Biochemist: The target is a DUF6979 family protein from Edwardsiella: MGLYAKAALIAYDSLCSYSIEPLAAWQSAMEEVTENVSVQRKGCPRVTFLALVYGGYLKGIASHPYLWRVGVLHDRAIDGAKYLLENVECDAKKLGDYLGYNDKQGSYDILLMLMRSDILVYPSE

The starting minibinder is: HLNLSKGETEFLTVTLADNYLHEMGDKASLDDDEIKSFIRKNTKEATAGLSEKDKEEFVESIFKLVKPELIDLLAQ

Folding the sequences together gives this model.
Amino acid sequence: MGLYAKAALIAYDSLCSYSIEPLAAWQSAMEEVTENVSVQRKGCPRVTFLALVYGGYLKGIASHPYLWRVGVLHDRAIDGAKYLLENVECDAKKLGDYLGYNDKQGSYDILLMLMRSDILVYPSE
Amino acid sequence: HLNLSKGETEFLTVTLADNYLHEMGDKASLDDDEIKSFIRKNTKEATAGLSEKDKEEFVESIFKLVKPELIDLLAQ
Repeated sequence: MGLYAKAALIAYDSLCSYSIEPLAAWQSAMEEVTENVSVQRKGCPRVTFLALVYGGYLKGIASHPYLWRVGVLHDRAIDGAKYLLENVECDAKKLGDYLGYNDKQGSYDILLMLMRSDILVYPSE
Repeated sequence: HLNLSKGETEFLTVTLADNYLHEMGDKASLDDDEIKSFIRKNTKEATAGLSEKDKEEFVESIFKLVKPELIDLLAQ
């Protein structure tokens, strides 16, 4: 299990268990899995997780008014989530071919882990 | 002004900062006009119902949060 996939599960559990802001949940999870501050603050995995939370893509997490797409990292996270929800047998190679970029910072690991853990869902209306 | 919660404001701030650095790469700068232009581009849908004056007030308020975040990220 990759570092960012582990952090996503920890952050999700915190959101289910506590009244905590999503960024605080992510930051706390990253502090638990690594002592490297630069890794803790990497934007690609951070934005991926937050986009899923605020987009309503996490099971059992209260939906927020969906904030519109904000930049490439947000767009990729949401497009990846939608693709996985429609292609349940997707692996990392197929996800990368669809999204058209090389994931060097673990964003695919986050998406795939949440899907395989039955956490990833379409937002409620 | 849009009425964003604390969490929505934090989300927008870190997402804009992270995307700015990602998209600009080595060309990322702390130039106010470049940062504001990026914010306008990436909040166009959210501000579509606002007057031009209110759009610029929103961009200005978010800019005041995004620039310090960029400075922190570049100092690492």

Structural biologist: All structures and outcomes here are computed predictions, not experimental measurements.

Biochemist: Is predicted binding preserved in the N19S/E45R/E69F variant?

Structural biologist: Preserved and improved, making it the incumbent, the design later mutations build on. In binder helix 1, Ser19 gives up Asn19's hydrogen bonds to the backbone of target Val70, Val72 and Leu73 but still touches Gly71. In helix 3, Phe69 replaces a salt bridge to target Arg46 with packing, and Asp72 gains a salt bridge and backbone hydrogen bond to target Arg41. Binder loop residue 45 makes no lasting contact either way. No single mutation can take the credit.

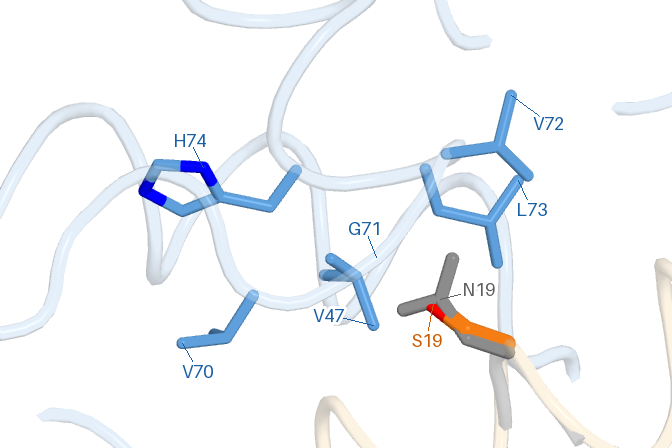
N19S beside target Val70 to His74, with the old side chain gray, the new one orange and target residues blue. Each close-up shows one of several predicted models, with close polar atoms joined by dashes; the text follows the consensus of the predictions, so the two can differ.

Biochemist: Is L16K/E23K predicted to bind less well than the incumbent?

Structural biologist: Yes, far less well, with no reliable placement on the target. In binder helix 1, Leu16 grazes target Val70, while Glu23 rests against target Val72 and hydrogen-bonds to its backbone. Lysines probably suit these valines poorly and cannot accept that bond.

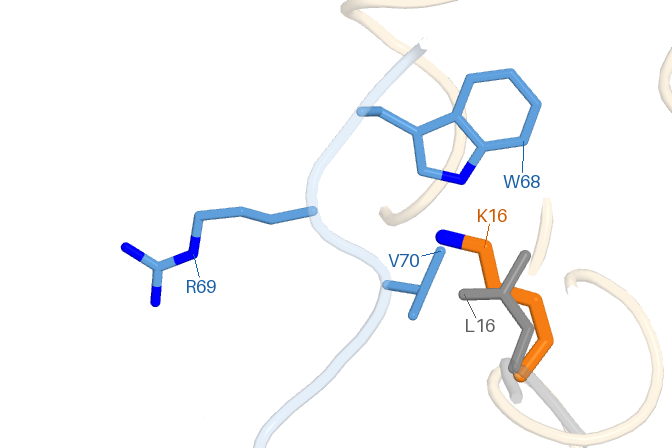
L16K near target Trp68, Arg69 and Val70.

Biochemist: Is E8N/D18V a predicted gain or loss?

Structural biologist: A large loss, leaving the binding mode uncertain. In the incumbent's first helix, Glu8 lies against target Tyr54 and His64, and Asp18 touches target Gly43 and Val47 while forming a salt bridge with Arg46. Valine cannot supply that charge, a plausible cause.

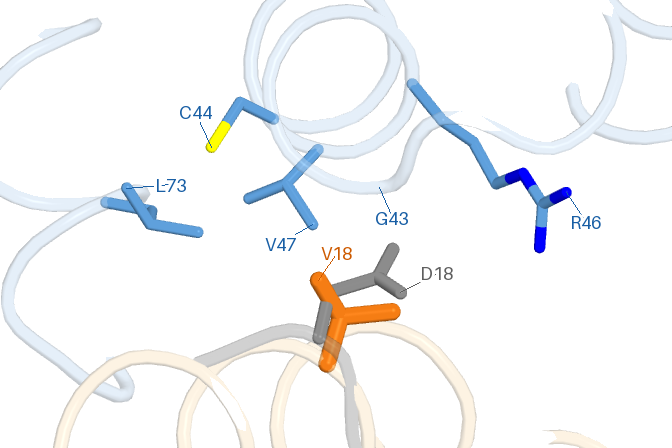
D18V near target Gly43, Arg46 and Val47.

Biochemist: What is the modelled effect of G7N/V14D/F69Q on binding?

Structural biologist: Strongly negative; no convincing complex emerges. Binder Gly7 makes a backbone hydrogen bond to target Tyr54, Val14 contacts target Leu23 and Arg46, and Phe69 also covers Arg46. Polar replacements may spoil that packing, particularly aspartate beside a leucine.

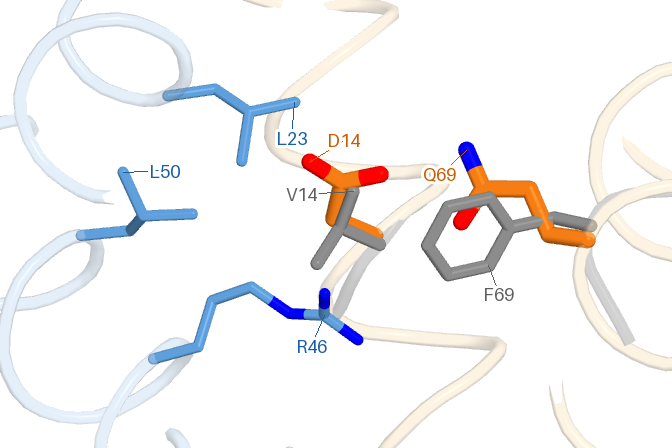
V14D and F69Q laid onto the incumbent's pose, near target Leu23, Arg46 and Leu50.

Biochemist: Does A46S/F69I/D72N compromise predicted binding?

Structural biologist: Yes. In the binder's loop, Ala46 only brushes target Leu67, whereas Ser46 touches and hydrogen-bonds to target Trp68. But in helix 3, Ile69 loses target Arg46 and uncharged Asn72 loses target Arg41, which seemingly outweighs the new bond.

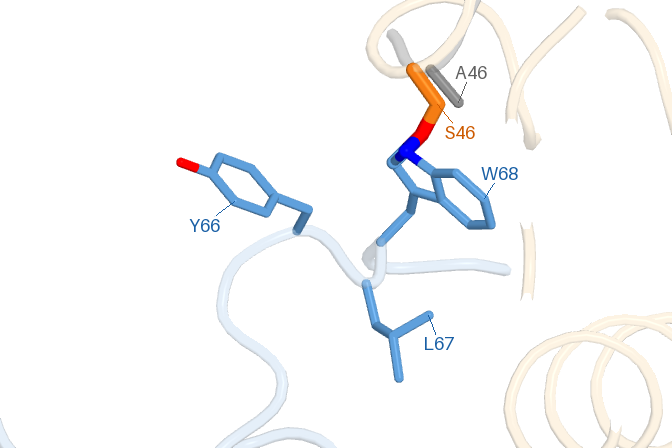
A46S near target Tyr66, Leu67 and Trp68.

Biochemist: Does predicted binding hold up with E34V/E60D?

Structural biologist: Yes, it is essentially unchanged, so the incumbent stays. These positions, in binder helices 2 and 3, have no persistent target contact before or after.

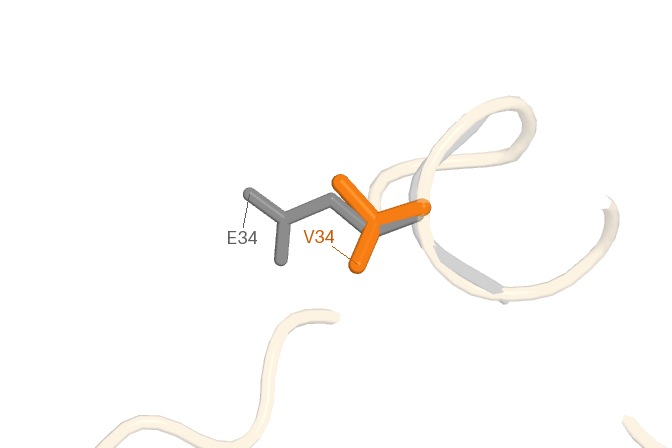
E34V, with no target residue close enough to draw.

Biochemist: Should E23P/A46P bind less well than the incumbent?

Structural biologist: Yes, it is predicted to be weaker. Binder Pro46 reaches target Trp68, but Pro23 loses both the packing and the hydrogen bond to target Val72, and binder Thr15 leaves target Val47. Proline lacks a backbone NH and may also distort helix 1.

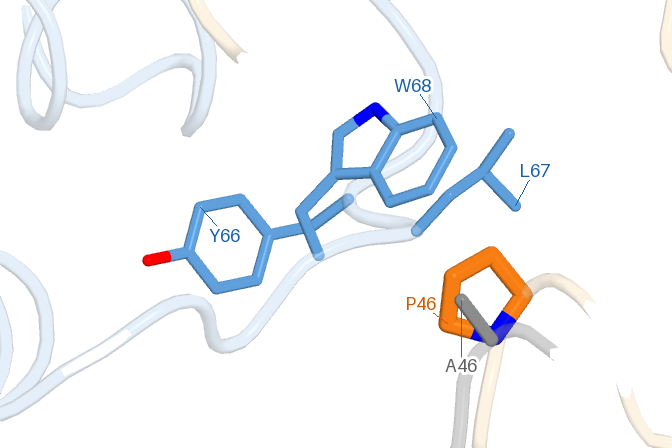
A46P near target Tyr66, Leu67 and Trp68.

Biochemist: Gain or loss for E8K/D18N/E23D?

Structural biologist: A large predicted loss, without a trustworthy docked structure. Binder position 8 reverses charge beside target Tyr54 and His64, and position 23 shortens beside target Val72. Asn18 keeps aspartate's shape but lacks its charge for target Arg46, which I again suspect matters.

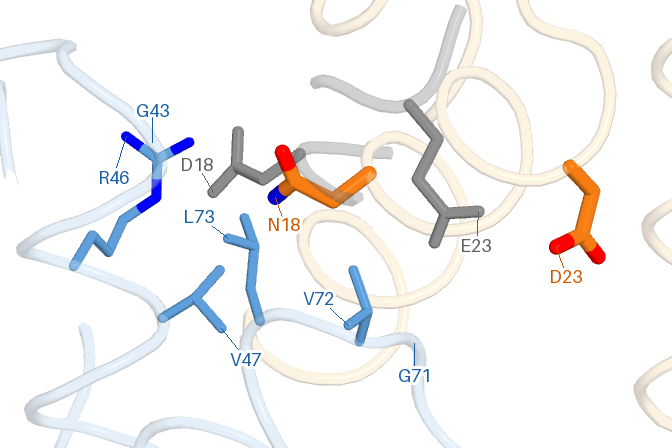
D18N and E23D near target Arg46, Val47 and Val72.

Biochemist: What does D18I/E23D do to modelled binding?

Structural biologist: The effect is strongly negative. Binder Asp23 retains Glu23's contacts with target Val72, and Ile18 still touches target Gly43 and Val47, but the salt bridge to Arg46 is gone. Helix 1 contacts also shift, with Phe11 losing target Ala51 and gaining Trp68. The missing charge is the likeliest explanation, though position 18 never changes alone.

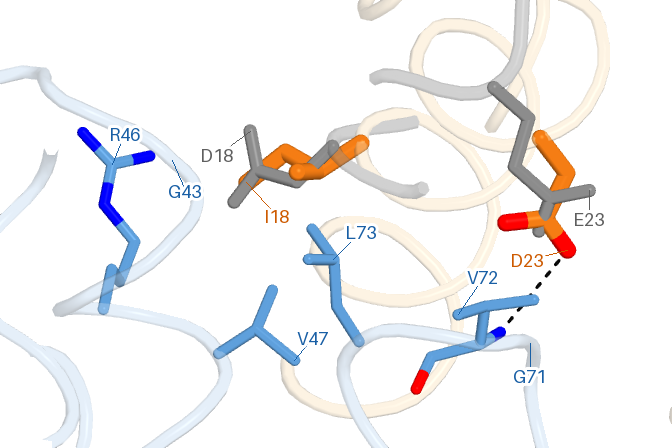
D18I and E23D near target Gly43, Arg46, Val47 and Val72.

Biochemist: Does G7W/D72L set predicted binding back?

Structural biologist: Yes, severely. Binder Trp7 keeps the backbone hydrogen bond to target Tyr54 and adds packing against it, Glu21, Pro22 and His64, yet binder Glu8 loses Tyr54. Leu72 merely skims target Arg41, forfeiting the salt bridge and hydrogen bond. Crowding at position 7, lost charge at 72, or both could be responsible.

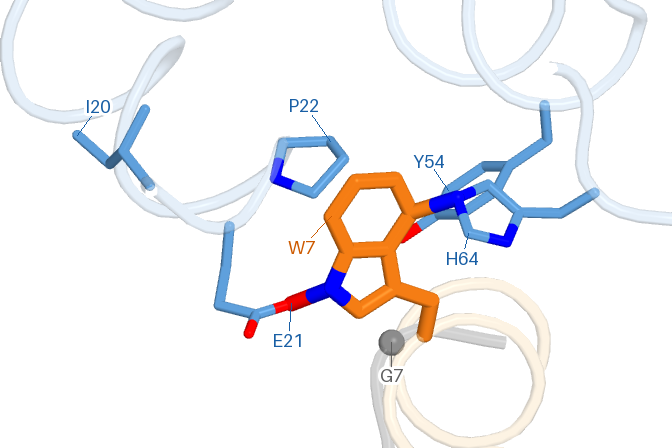
G7W near target Glu21, Pro22, Tyr54 and His64.

Biochemist: Is binding expected to be preserved with T15A/A46V?

Structural biologist: Preserved and improved, so this becomes the incumbent. Binder Ala15 keeps target Val70 but releases Val47. The larger Val46 packs against target Trp68, as binder Glu8 and Phe11 now do. Ser19 gains a hydrogen bond to target Leu73's backbone, while Asp72 loses its backbone bond to target Arg41. A smaller residue 15 may let Trp68 be enclosed better; contact from position 46 was not enough in the serine and proline variants.

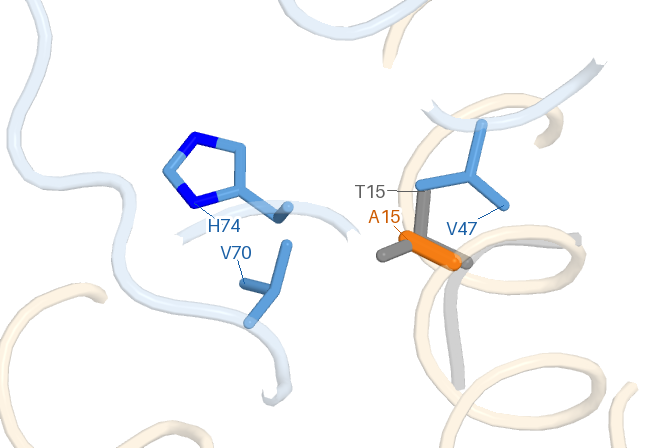
T15A near target Val47, Val70 and His74.

Biochemist: Is E8R/A15E predicted to bind less well than this incumbent?

Structural biologist: Yes, less well. Binder Arg8 adds contact with target Tyr66 and a hydrogen bond to His64's backbone, while Glu15 regains target Val47 and hydrogen-bonds to His74. However, binder positions 8 and 11 both lose target Trp68, and Ser19 loses target Gly71 and Leu73. The new bonds apparently don't compensate.

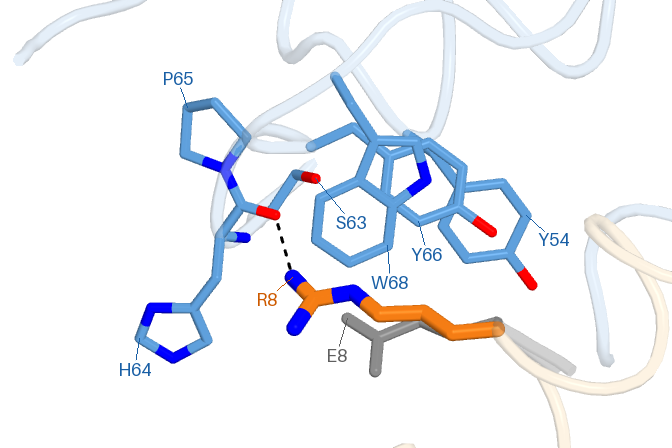
E8R near target Tyr54, His64, Tyr66 and Trp68.

Biochemist: And E8R/L73N, gain or loss?

Structural biologist: A predicted loss. Binder Arg8 again bonds to target His64, and again it and Phe11 lose target Trp68; binder Ala15 also loses target Val70. Position 73, in binder helix 3, has only glancing contacts either way. The repetition implicates Arg8 without isolating it.

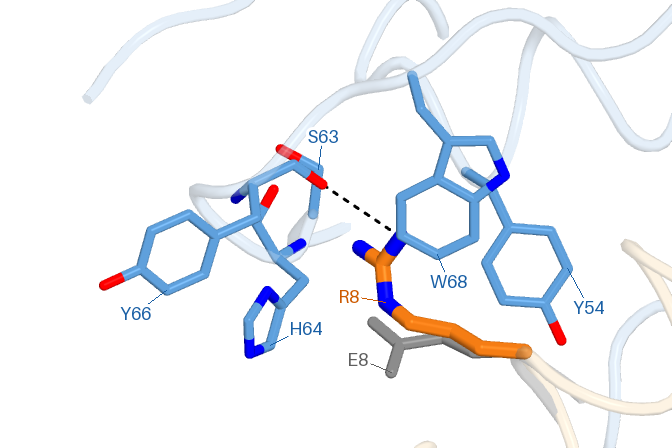
E8R near target Tyr54, Ser63, His64 and Trp68.

Biochemist: What is the computed effect of F38Y/S61A on binding?

Structural biologist: Positive, giving a new incumbent. In binder helix 2, Tyr38 just reaches target Gly71 and Val72, where phenylalanine had no regular contact, and Ser19 gains a hydrogen bond to Val72's backbone. Ala61 stays off the interface but might favor helix 3. Their separate contributions are unknown.

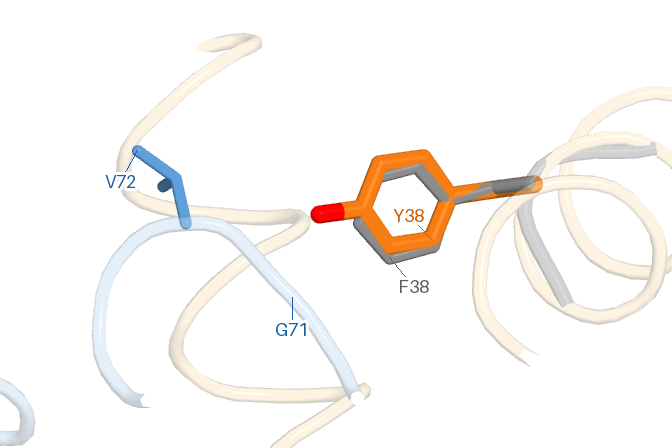
F38Y near target Gly71 and Val72.

Biochemist: Does K64Q/L65H compromise modelled binding?

Structural biologist: Yes. Neither helix 3 position consistently touches the target, before or after. Still, binder Glu8 loses target Trp68, Phe11 loses target Val70, and Arg45 switches from target Arg69 to Trp68. Perhaps replacing leucine disturbs the binder's own packing.

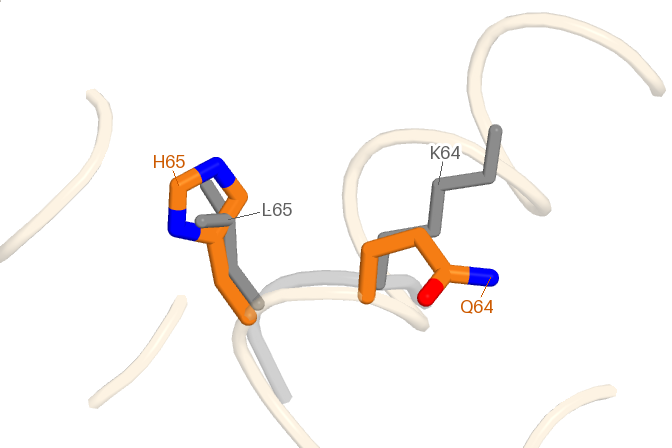
K64Q and L65H, with no target residue close enough to draw.

Biochemist: Is predicted binding preserved with D54G/L74M?

Structural biologist: Yes, essentially preserved, and the incumbent remains. Old and new side chains at both helix 3 positions stay clear of the interface.

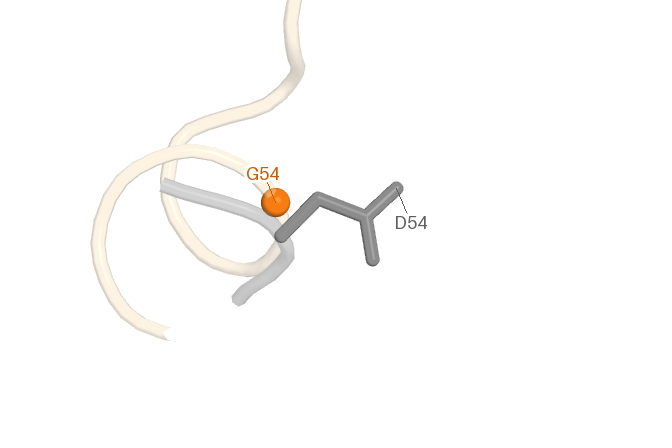
D54G, with no target residue near enough to show.

Biochemist: Is M24K/D54G/L70I expected to bind less well than the incumbent?

Structural biologist: Yes, less well. None of these binder positions engages the target in either design, though Phe11 loses target Val70. Since the previous variant tolerates D54G, suspicion falls on Lys24 in helix 1 or Ile70 in helix 3.

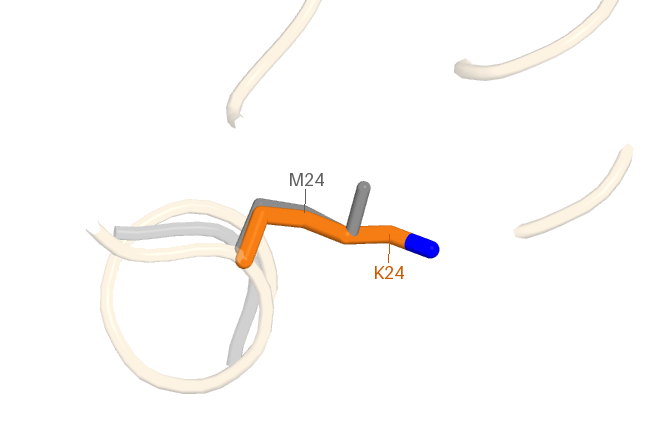
M24K, with no target residue close enough to draw.

Biochemist: Is S5T/M24K/K55R a gain or a loss?

Structural biologist: A predicted loss, and the contacts don't explain it: binder positions 5, 24 and 55 have no stable ones before or after. M24K appears in both weaker variants, hinting that methionine supports the binder's fold.

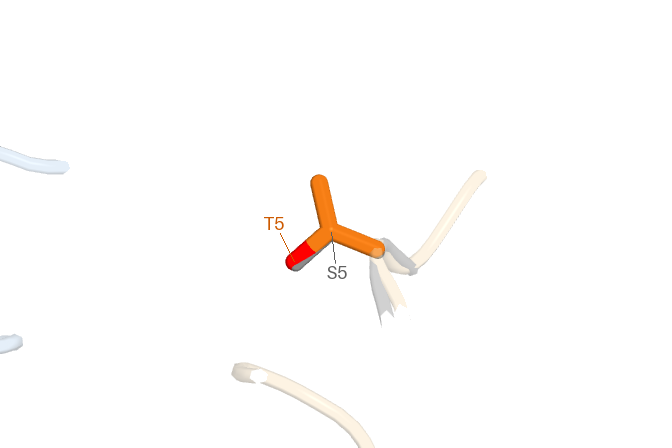
S5T, with no target residue near enough to show.

Biochemist: Which design comes out best overall?

Structural biologist: The one carrying T15A/N19S/F38Y/E45R/A46V/S61A/E69F, with a confidently modelled interface and far better predicted binding than the start. Its sequence is: HLNLSKGETEFLTVALADSYLHEMGDKASLDDDEIKSYIRKNTKRVTAGLSEKDKEEFVEAIFKLVKPFLIDLLAQ

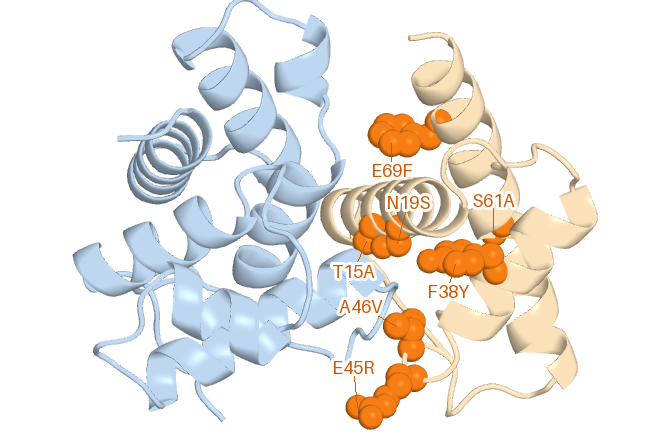
The final complex, with the target pale blue, the binder pale orange and side chains differing from the start as orange spheres.

Biochemist: What does this target want from a binder?

Structural biologist: The predictions favor an interface carried mainly by helix 1. Aromatic Phe11 sits among target Leu50, Ala51, Tyr54, Trp68, Val70 and His74, flanked by nonpolar binder Leu12, Val14 and Leu16. Small residues suit binder positions 7, 15 and 19, with Ser19 bonding to the backbone of target Val72 and Leu73, and Glu23 and Tyr38 close by. Binder Glu8 and Val46 help enclose target Trp68.

The target's arginines appear to want partners: acidic Asp18 and aromatic Phe69 for Arg46, acidic Asp72 for Arg41, and hydrogen-bonding His22 for Arg76.

The predictions disfavor variants that remove the charge at binder 18 or 72, put basic residues at 8, replace Glu23, enlarge Gly7, or introduce polar residues at 14, 16, 24 or 65. Because mutations come in combination, these preferences remain inferences.